# Side-chain swaps in a minibinder against Hcp

The target was Hcp, the needle protein of the bacterial type VI secretion system.

Target sequence: MAAPRTAQLKVDGCEDREVTYVQYQFNQQIDVEGQPTGTTRGGVINLKVKSTDAGNTDLLEWTCDSYGSKNGTITWPNKLGGIMKTLSFIDAYCVSYEEVYDDTNTDRMYESITITCRQLTVTGKGSVEYDNHWAL

Starting binder sequence: SEVYEFDSPEDAYDAVRRVAARYGLELVLERRPGESDDEFSRRLRRRLRGLHDDLEQRNGLDPHINLRFRFDRATRRLRYTLHFRARPS

Predicted complex (target, then binder):
């Protein structure tokens, strides 16, 4: 019996959150023959997470702290209770925050955030590390 | 549908209160001593479930209530938006 899979967000100093939406991408410029011509760009992650019953404000506080970088992970479970994939982010800032109450949504309250990070590692069967090389 | 924008959670509350009053429903919420904007806003959100249920059950409507607040990086302030629609069910 397979249970619905739920991704989990862990951010240092913040409460763990159930994730309902994740979007991230890497891109390169290409020439007319389809070959890469520039460096890979990435490190932006868009998330929707469930609000907590306790009214936790940690993600808003992170967004409002212009100097507060944090590390964390987003993990997807596999069918057997292990980990299928992990996104690990290092020196990350929360740069956009929205809290939404919508009475027509299945999860009536949720928070949407955008994270940008210096280093993003994607680990599944293999592992890929991306670094923006910020002057921190 | 109706769309309102505010700079404070008290103004957001007042807008919700006025919508409720239009349908004969009373919503009372007062800021507690020392309560932050976020804490007050979350208490307001908790009351919106009851308002939805009342509009549906007592007034025979199909309500849609969307209350957002987001951080405005340009002003470094919280902004509030209420979208409201109620149609006969």
């Amino acid at each position: 019996m397979a249970a619905p899979r739920t991704a989990q967000l862990k951010v240092d100093g913040c409460e763990d959150r159930e994730v309902t939406y994740v979007q991230y991408q890497f891109n390169q410029q290409i020439d007319v023959e389809g070959q890469p011509t520039g460096t890979t760009r990435g490190g932006v992650i868009n998330l929707k997470v469930k609000s907590t019953d306790a009214g936790n404000t940690d993600l808003l506080e992170w967004t409002c702290d212009s100097y507060g970088s944090k590390n964390g992970t987003i993990t997807w479970p596999n069918k057997l209770g292990g980990i299928m994939k992990t996104l690990s982010f290092i020196d990350a800032y929360c740069v956009s925050y929205e809290e939404v109450y919508d009475d027509t949504n299945t999860d009536r309250m949720y928070e949407s955030i955008t994270i940008t990070c210096r280093q993003l590692t994607v680990t599944g069967k293999g592992s890929v590390e991306y670094d923006n090389h910020w002057a921190l | 549908s109706e769309v309102y924008e505010f700079d404070s959670p008290e103004d957001a509350y007042d807008a919700v209160r006025r919508v409720a009053a239009r349908y004969g429903l009373e919503l009372v919420l007062e800021r507690r001593p020392g309560e932050s904007d976020d804490e007050f806003s979350r208490r307001l959100r908790r009351r919106l479930r009851g308002l939805h249920d009342d509009l549906e059950q007592r007034n025979g409507l199909d309500p849609h209530i969307n209350l957002r607040f987001r951080f405005d990086r340009a002003t470094r302030r919280l902004r509030y938006t209420l979208h409201f629609r109620a149609r006969p069910s």

The structures described here and the effect of each swap were inferred by computational prediction rather than measured.

## Mutant 1: p.Arg73Gly

The swap p.Arg73Gly, in a binder loop, was predicted to be neutral. Arginine had rested against target Val95, whereas glycine, which has no side chain, formed a backbone hydrogen bond with that residue. One contact may have compensated for the other. The starting sequence remained the working design, on which subsequent mutants were built.

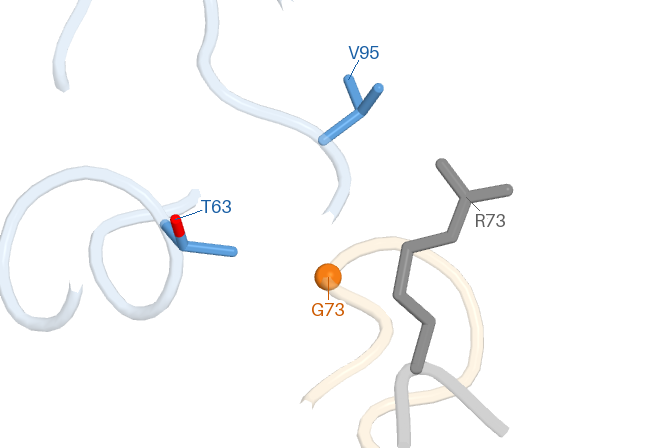
The p.Arg73Gly site, with the old residue in gray, the new one in orange, and target Thr63 and Val95 in blue. Here and below, any dashes link polar atoms that lie close in one sampled model; some don't hold up in repeat predictions, and the text doesn't count them.

## Mutant 2: p.His64Tyr

In the binder's second strand, p.His64Tyr was predicted to be deleterious and was dropped. Histidine had hydrogen-bonded to target Asp102 and lain against target Thr104. The mutant could not be placed reliably on Hcp, so its contacts were unknown. The larger tyrosine ring may have been a poor fit beside these short polar side chains.

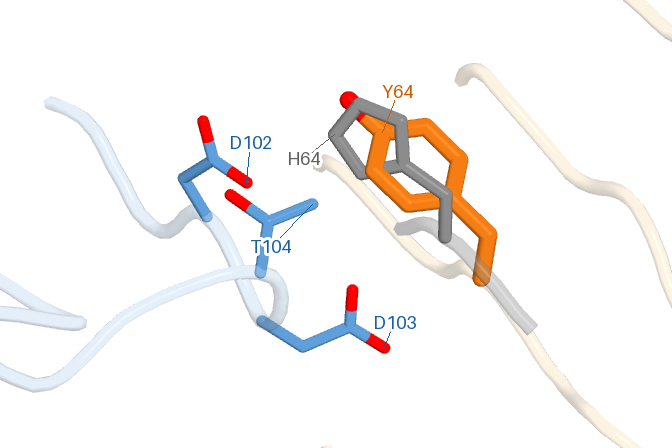
Binder p.His64Tyr beside target Asp102, Asp103 and Thr104.

## Mutant 3: p.Arg42Gln

A neutral effect was predicted for p.Arg42Gln, in the binder's second helix. Arginine had made a salt bridge with target Glu99 and a hydrogen bond to the backbone of target Asn56. Glutamine lost both, but stayed against target Gly55 and bonded to its backbone. Elsewhere, binder Arg73 gained contacts with target Ser66. Gains and losses apparently balanced, and the working design kept Arg42.

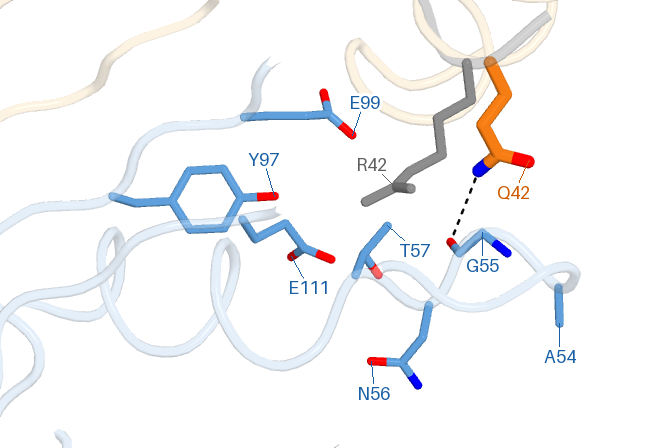
The p.Arg42Gln swap among target residues including Gly55, Asn56 and Glu99.

## Mutant 4: p.Phe71Tyr

Adding a hydroxyl through p.Phe71Tyr, in the second strand, was predicted to make no appreciable difference. Either ring lay against the target helix at Thr63 and Cys64, and the backbone bond to target Tyr97 persisted. Binder Arg73 also picked up a hydrogen bond to the backbone of target Ser66. The site seemed to accept both aromatic residues, and phenylalanine was retained.

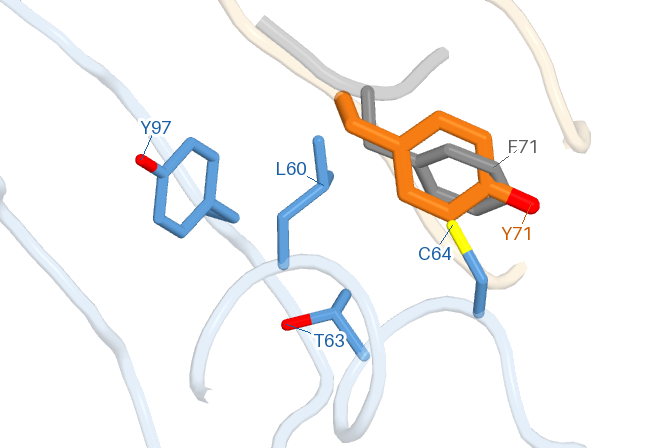
Binder p.Phe71Tyr with target Leu60, Thr63, Cys64 and Tyr97.

## Mutant 5: p.Arg76Tyr

The third-strand swap p.Arg76Tyr was predicted to be deleterious. Arginine had formed a hydrogen bond to the backbone of target Cys64, a task suited to a long, flexible side chain tipped with donors. A rigid ring may have been unable to do the same, although the mutant's position on Hcp was too uncertain to tell. Arg76 stayed.

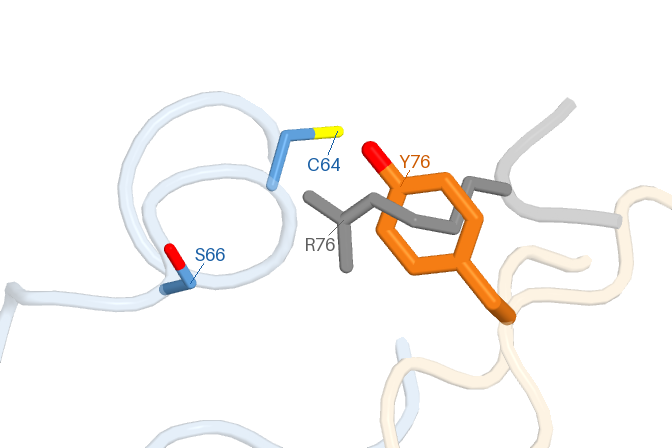
The p.Arg76Tyr swap near target Cys64 and Ser66.

## Mutant 6: p.Arg68Leu

For p.Arg68Leu, in the second strand, the predicted effect was deleterious. Arginine had stretched across target Glu98 and Val100, pairing its charge with the glutamate. No dependable structure emerged with leucine. A branched hydrocarbon probably suited this partly acidic surface less well than a long, positively charged side chain, and the swap was discarded.

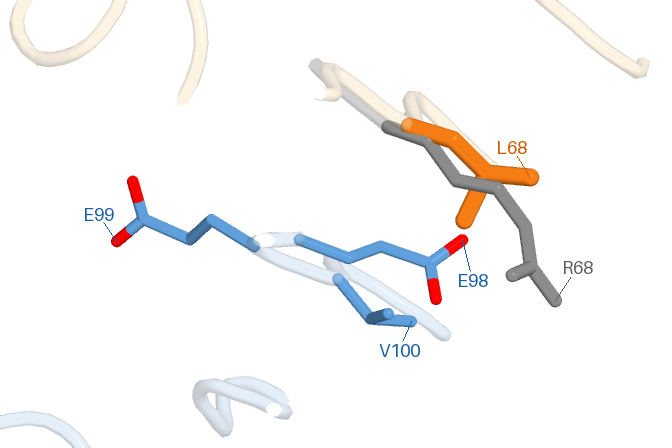
Binder p.Arg68Leu alongside target Glu98, Glu99 and Val100.

## Mutant 7: p.Pro63Ile

Early in the second strand, p.Pro63Ile was predicted to be deleterious and was not kept. Proline had only grazed target Asp103, and the mutant's placement was uncertain, so the contacts did not explain the result. Because proline restricts backbone rotation, its contribution may have been to the binder's own shape.

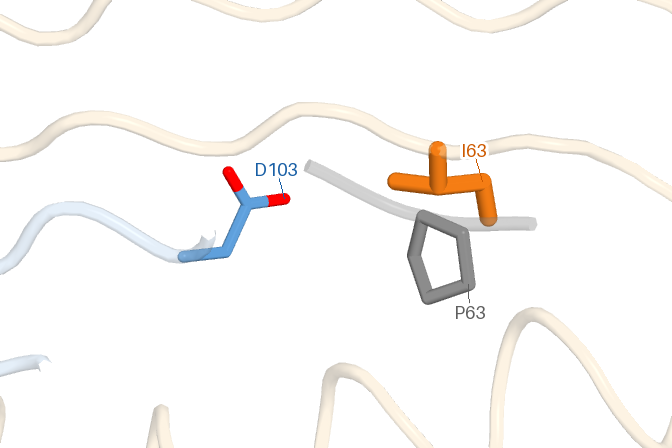
The p.Pro63Ile swap with target Asp103.

## Mutant 8: p.His52Ile/p.Phe71Gln

Together, p.His52Ile/p.Phe71Gln were predicted to be deleterious. Binder His52, in the second helix, had hydrogen-bonded to target Asp103, which an isoleucine side chain cannot do. Binder Phe71 had covered target Thr63 and Cys64 with a ring that glutamine lacks. The complex could not be modelled with confidence, and either swap or both could have been responsible. Neither was carried forward.

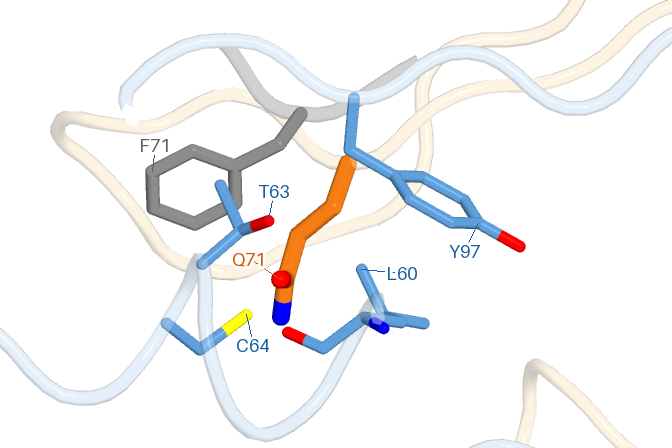
The p.Phe71Gln swap laid onto the earlier design's pose, with target Leu60, Thr63, Cys64 and Tyr97.

## Mutant 9: p.Leu67Arg

Introducing a charge into the second strand with p.Leu67Arg was predicted to be deleterious. Leucine had engaged target Tyr101 through a backbone hydrogen bond, which arginine could in principle also form. With no reliable structure for the mutant, the cause remained open, though a long charged side chain may have disturbed the packing that held the strand in place. Leu67 was retained.

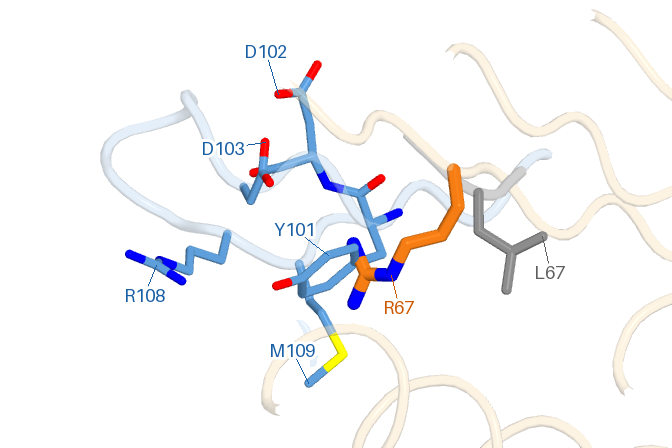
Binder p.Leu67Arg superimposed on the earlier pose, near target Tyr101, Arg108 and Met109.

## Mutant 10: p.His52Phe

The helix swap p.His52Phe was predicted to be deleterious, leaving the working design unchanged. Histidine had both touched target Asp103 and hydrogen-bonded to it. Phenylalanine offers a flat ring too, but lacks nitrogen atoms to pair with a carboxylate. Although the mutant's contacts could not be established, the result suggested that polarity mattered here.

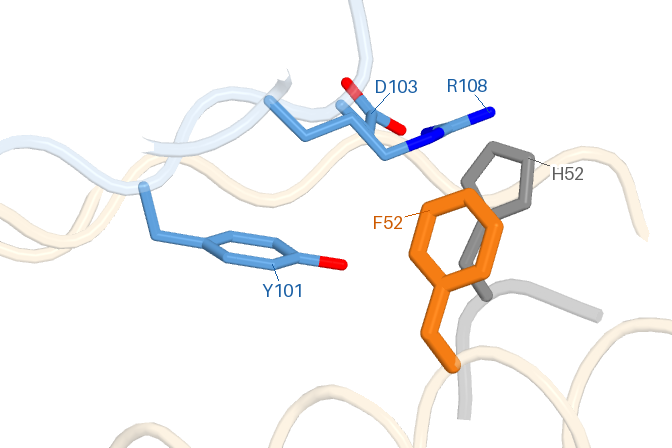
The p.His52Phe swap beside target Tyr101, Asp103 and Arg108.

## Mutant 11: p.Phe69Ser

In the second strand, p.Phe69Ser was predicted to be strongly beneficial, and this mutant became the working design. Phenylalanine had pressed against target Tyr97 and Glu99. Serine gave up that packing but preserved the backbone hydrogen bond to Glu99. Meanwhile, binder Arg46 came to rest on target Met109, and binder Ile65 no longer packed against target Asp103.

These contacts alone did not account for so large a gain. One plausible reading was that the bulky ring had crowded the interface, and that a small residue let the binder's helix and strand settle more comfortably.

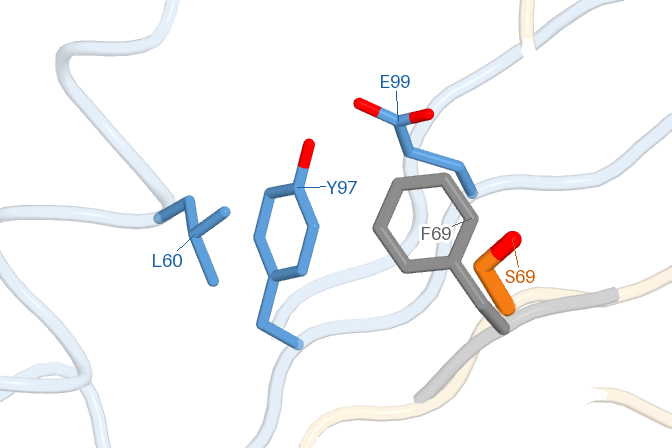
Binder p.Phe69Ser with target Leu60, Tyr97 and Glu99.

## Mutant 12: p.Ile65Pro

Against the new working design, p.Ile65Pro was predicted to be severely deleterious and was rejected. This second-strand isoleucine had leaned on target Tyr101 while its backbone hydrogen-bonded to target Asp103. Proline has no backbone amide hydrogen and fits poorly into regular strands. It probably disrupted the pairing between the chains, although no trustworthy arrangement was obtained.

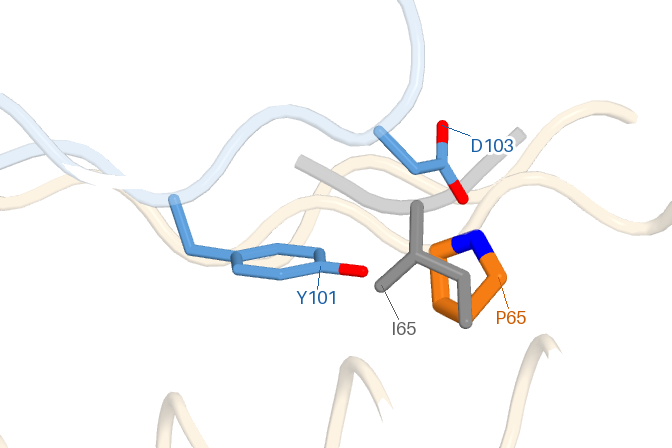
The p.Ile65Pro swap overlaid on the earlier pose, with target Tyr101 and Asp103.

## Mutant 13: p.Leu48Phe/p.His52Glu

A strongly deleterious effect was predicted for p.Leu48Phe/p.His52Glu, both in the second helix. Binder Leu48 had sat against target Tyr101, and binder His52 had bonded to target Asp103. Phenylalanine may have crowded the tyrosine, and glutamate may have repelled the aspartate. The mutant's placement was unresolved and the two effects could not be separated. Both swaps were set aside.

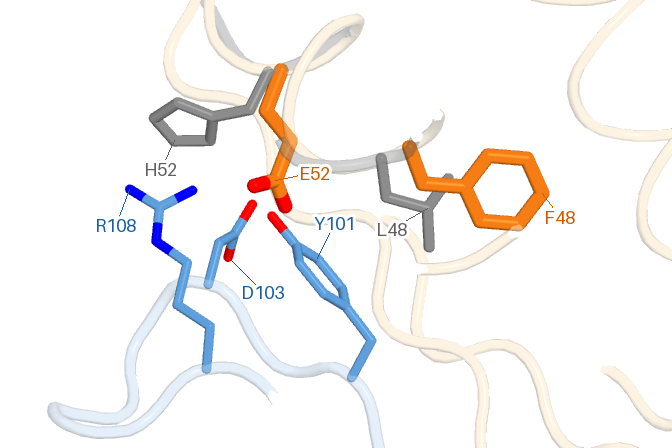
Binder p.Leu48Phe/p.His52Glu laid onto the earlier pose, with target Tyr101, Asp103 and Arg108.

## Mutant 14: p.Ile65Arg/p.Ser69Lys

The second-strand pair p.Ile65Arg/p.Ser69Lys was predicted to be highly deleterious and was not adopted. Binder Ile65 and Ser69 had made backbone bonds to target Asp103 and Glu99, respectively. Positive charges might seem well matched to those acids, yet no convincing complex resulted. Arginine may have spoiled the packing against target Tyr101, or lysine may have restored crowding at binder position 69.

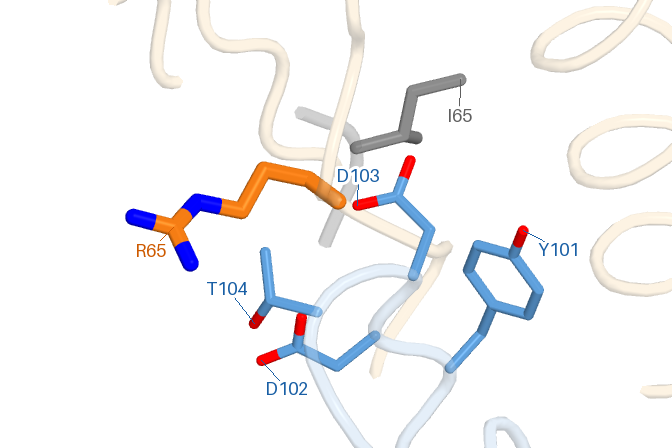
The p.Ile65Arg swap superimposed on the earlier pose, beside target Tyr101 through Thr104.

## Mutant 15: p.Ser69Asn

The swap p.Ser69Asn was predicted to be deleterious. Asparagine preserved the backbone bond to target Glu99 and even added a side-chain hydrogen bond to it, so no lost contact explained the decline. Taken with the result for phenylalanine, this suggested that small size mattered more here than an extra interaction. Serine remained in the working design.

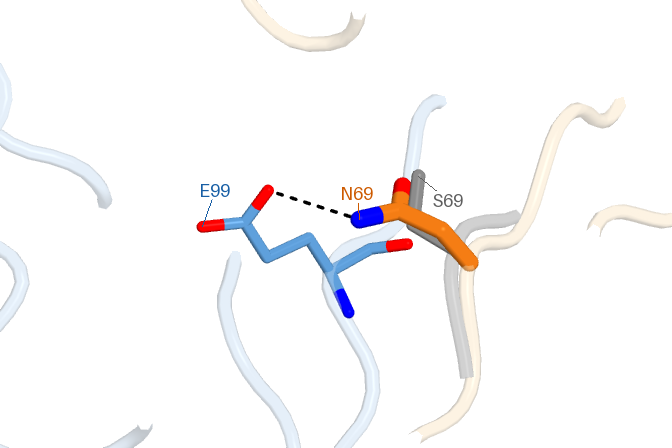
Binder p.Ser69Asn next to target Glu99.

## Mutant 16: p.Arg45Met

In the second helix, p.Arg45Met was predicted to be beneficial and entered the working design. Arginine had lain against target Glu99, Tyr101 and Met109, forming a salt bridge with the glutamate. Methionine lost the bridge, but touched the same residues and reached target Val100 as well. Its flexible, nonpolar chain probably filled this site without the cost of stripping water from a charged group.

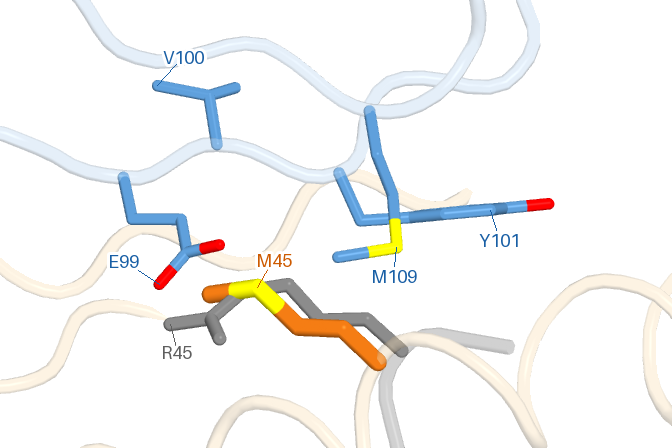
The p.Arg45Met swap among target Glu99, Val100, Tyr101 and Met109.

## Mutant 17: p.Asp38Gln/p.Glu39Leu

The adjacent second-helix swaps p.Asp38Gln/p.Glu39Leu were predicted to be beneficial, and both were carried forward. Binder Asp38 had touched target Leu60 but held its negative charge close to target Glu99. Glutamine removed that charge, kept the Leu60 contact, reached target Thr57 and hydrogen-bonded to target Tyr97. Binder Glu39 had made no consistent contact, whereas leucine settled against target Gly55 and Thr57. Nearby, binder Arg42 lost its contacts with target Gly55.

Reduced repulsion and added packing were both plausible causes, but neither swap was tested alone.

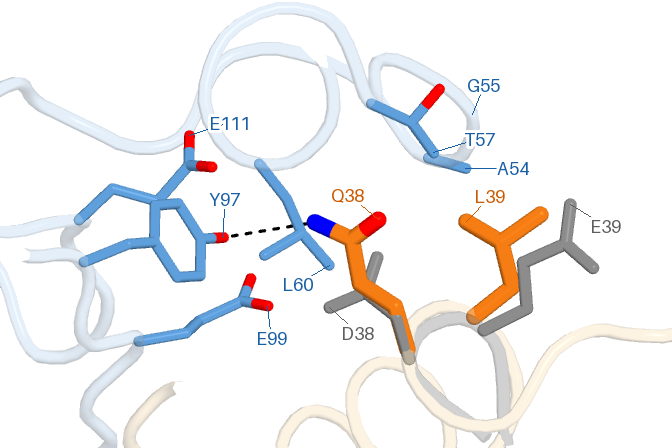
Binder p.Asp38Gln/p.Glu39Leu with target residues including Gly55, Thr57, Leu60, Tyr97 and Glu99.

## Mutant 18: p.Arg68Lys

Exchanging one basic residue for another, p.Arg68Lys was predicted to be neutral. Lysine stayed against target Val100 but lost the packing and salt bridge with target Glu98, so that bridge seemed dispensable in this design. Since leucine had fared worse in an earlier background, a long, positively charged side chain may have been sufficient. The working design kept arginine.

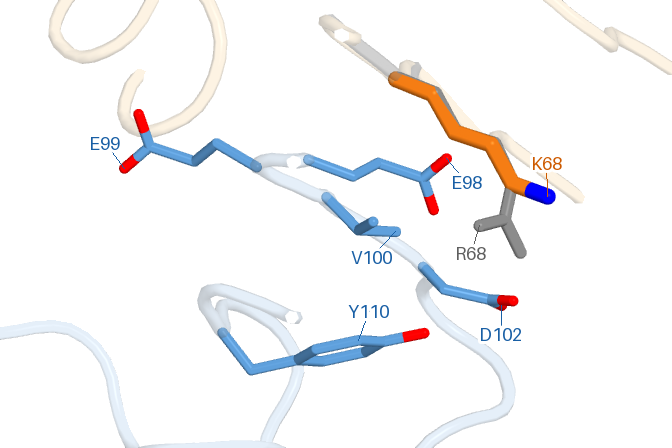
The p.Arg68Lys swap near target residues including Glu98, Val100 and Asp102.

## Mutant 19: p.Met45Val

Shortening a second-helix side chain with p.Met45Val was predicted to be strongly deleterious. Valine still touched target Tyr101 and Met109 but no longer reached target Glu99 or Val100. Binder Arg46 lost contact with target Met109, binder Leu48 lost its backbone hydrogen bond to target Tyr101, and binder Arg49 shifted its packing from target Arg108 to Tyr101. Binder His64 gained a hydrogen bond to target Asp102.

Arginine and methionine had both offered length, so valine probably fell short of filling the site. Its branching near the backbone may also have strained the helix. Methionine was retained.

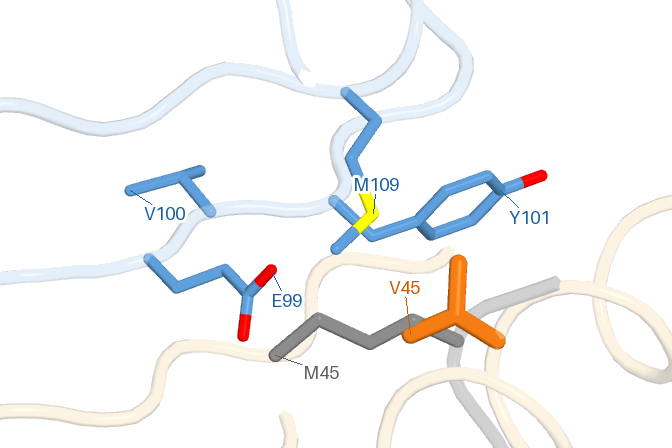
Binder p.Met45Val with target Glu99, Val100, Tyr101 and Met109.

## The final design: p.Asp38Gln/p.Glu39Leu/p.Arg45Met/p.Phe69Ser

The best design was mutant 17, which carried p.Asp38Gln/p.Glu39Leu/p.Arg45Met/p.Phe69Ser. Relative to the starting sequence, this combination was predicted to be strongly beneficial, and its interface was modelled with confidence.

Final binder sequence: SEVYEFDSPEDAYDAVRRVAARYGLELVLERRPGESDQLFSRRLMRRLRGLHDDLEQRNGLDPHINLRSRFDRATRRLRYTLHFRARPS

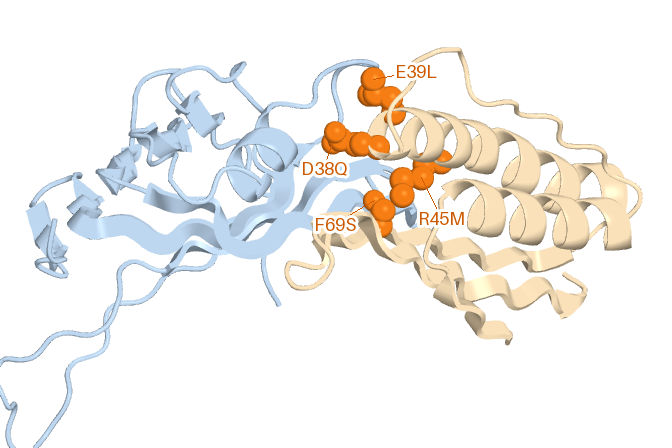
The whole final complex, with Hcp in pale blue, the binder in pale orange, and side chains that differ from the start as orange spheres.

## What Hcp wants from a binder

The predictions favored a binder strand paired with the target, using the backbones of binder positions 65, 67, 69 and 71 to bond with target Asp103, Tyr101, Glu99 and Tyr97. Along that strand, the preferred side chains were nonpolar at 65 and 67, small at 69, and aromatic at 71, facing the target helix. Arginine or lysine served at binder position 68, while binder Asn66 and Arg70, never varied, met target Asp102 and Glu98.

On the binder's second helix, the predictions favored a long, nonpolar methionine at 45, together with the uncharged pair Gln38 and Leu39 near target Thr57. Polar contacts were best preserved at binder His52 and His64, beside target Asp102 and Asp103, and at binder Arg76, which reached the backbone of target Cys64. Binder positions 42 and 73 each tolerated the one swap tried.

The predictions argued against bulk at binder position 69, a short branched residue at 45, proline at 65, arginine at 67 and leucine at 68. They also disfavored replacing binder Pro63 with isoleucine or either interface histidine with a larger ring. Overall, they favored side chains whose size and polarity suited the site, even at the price of a salt bridge or an extra hydrogen bond.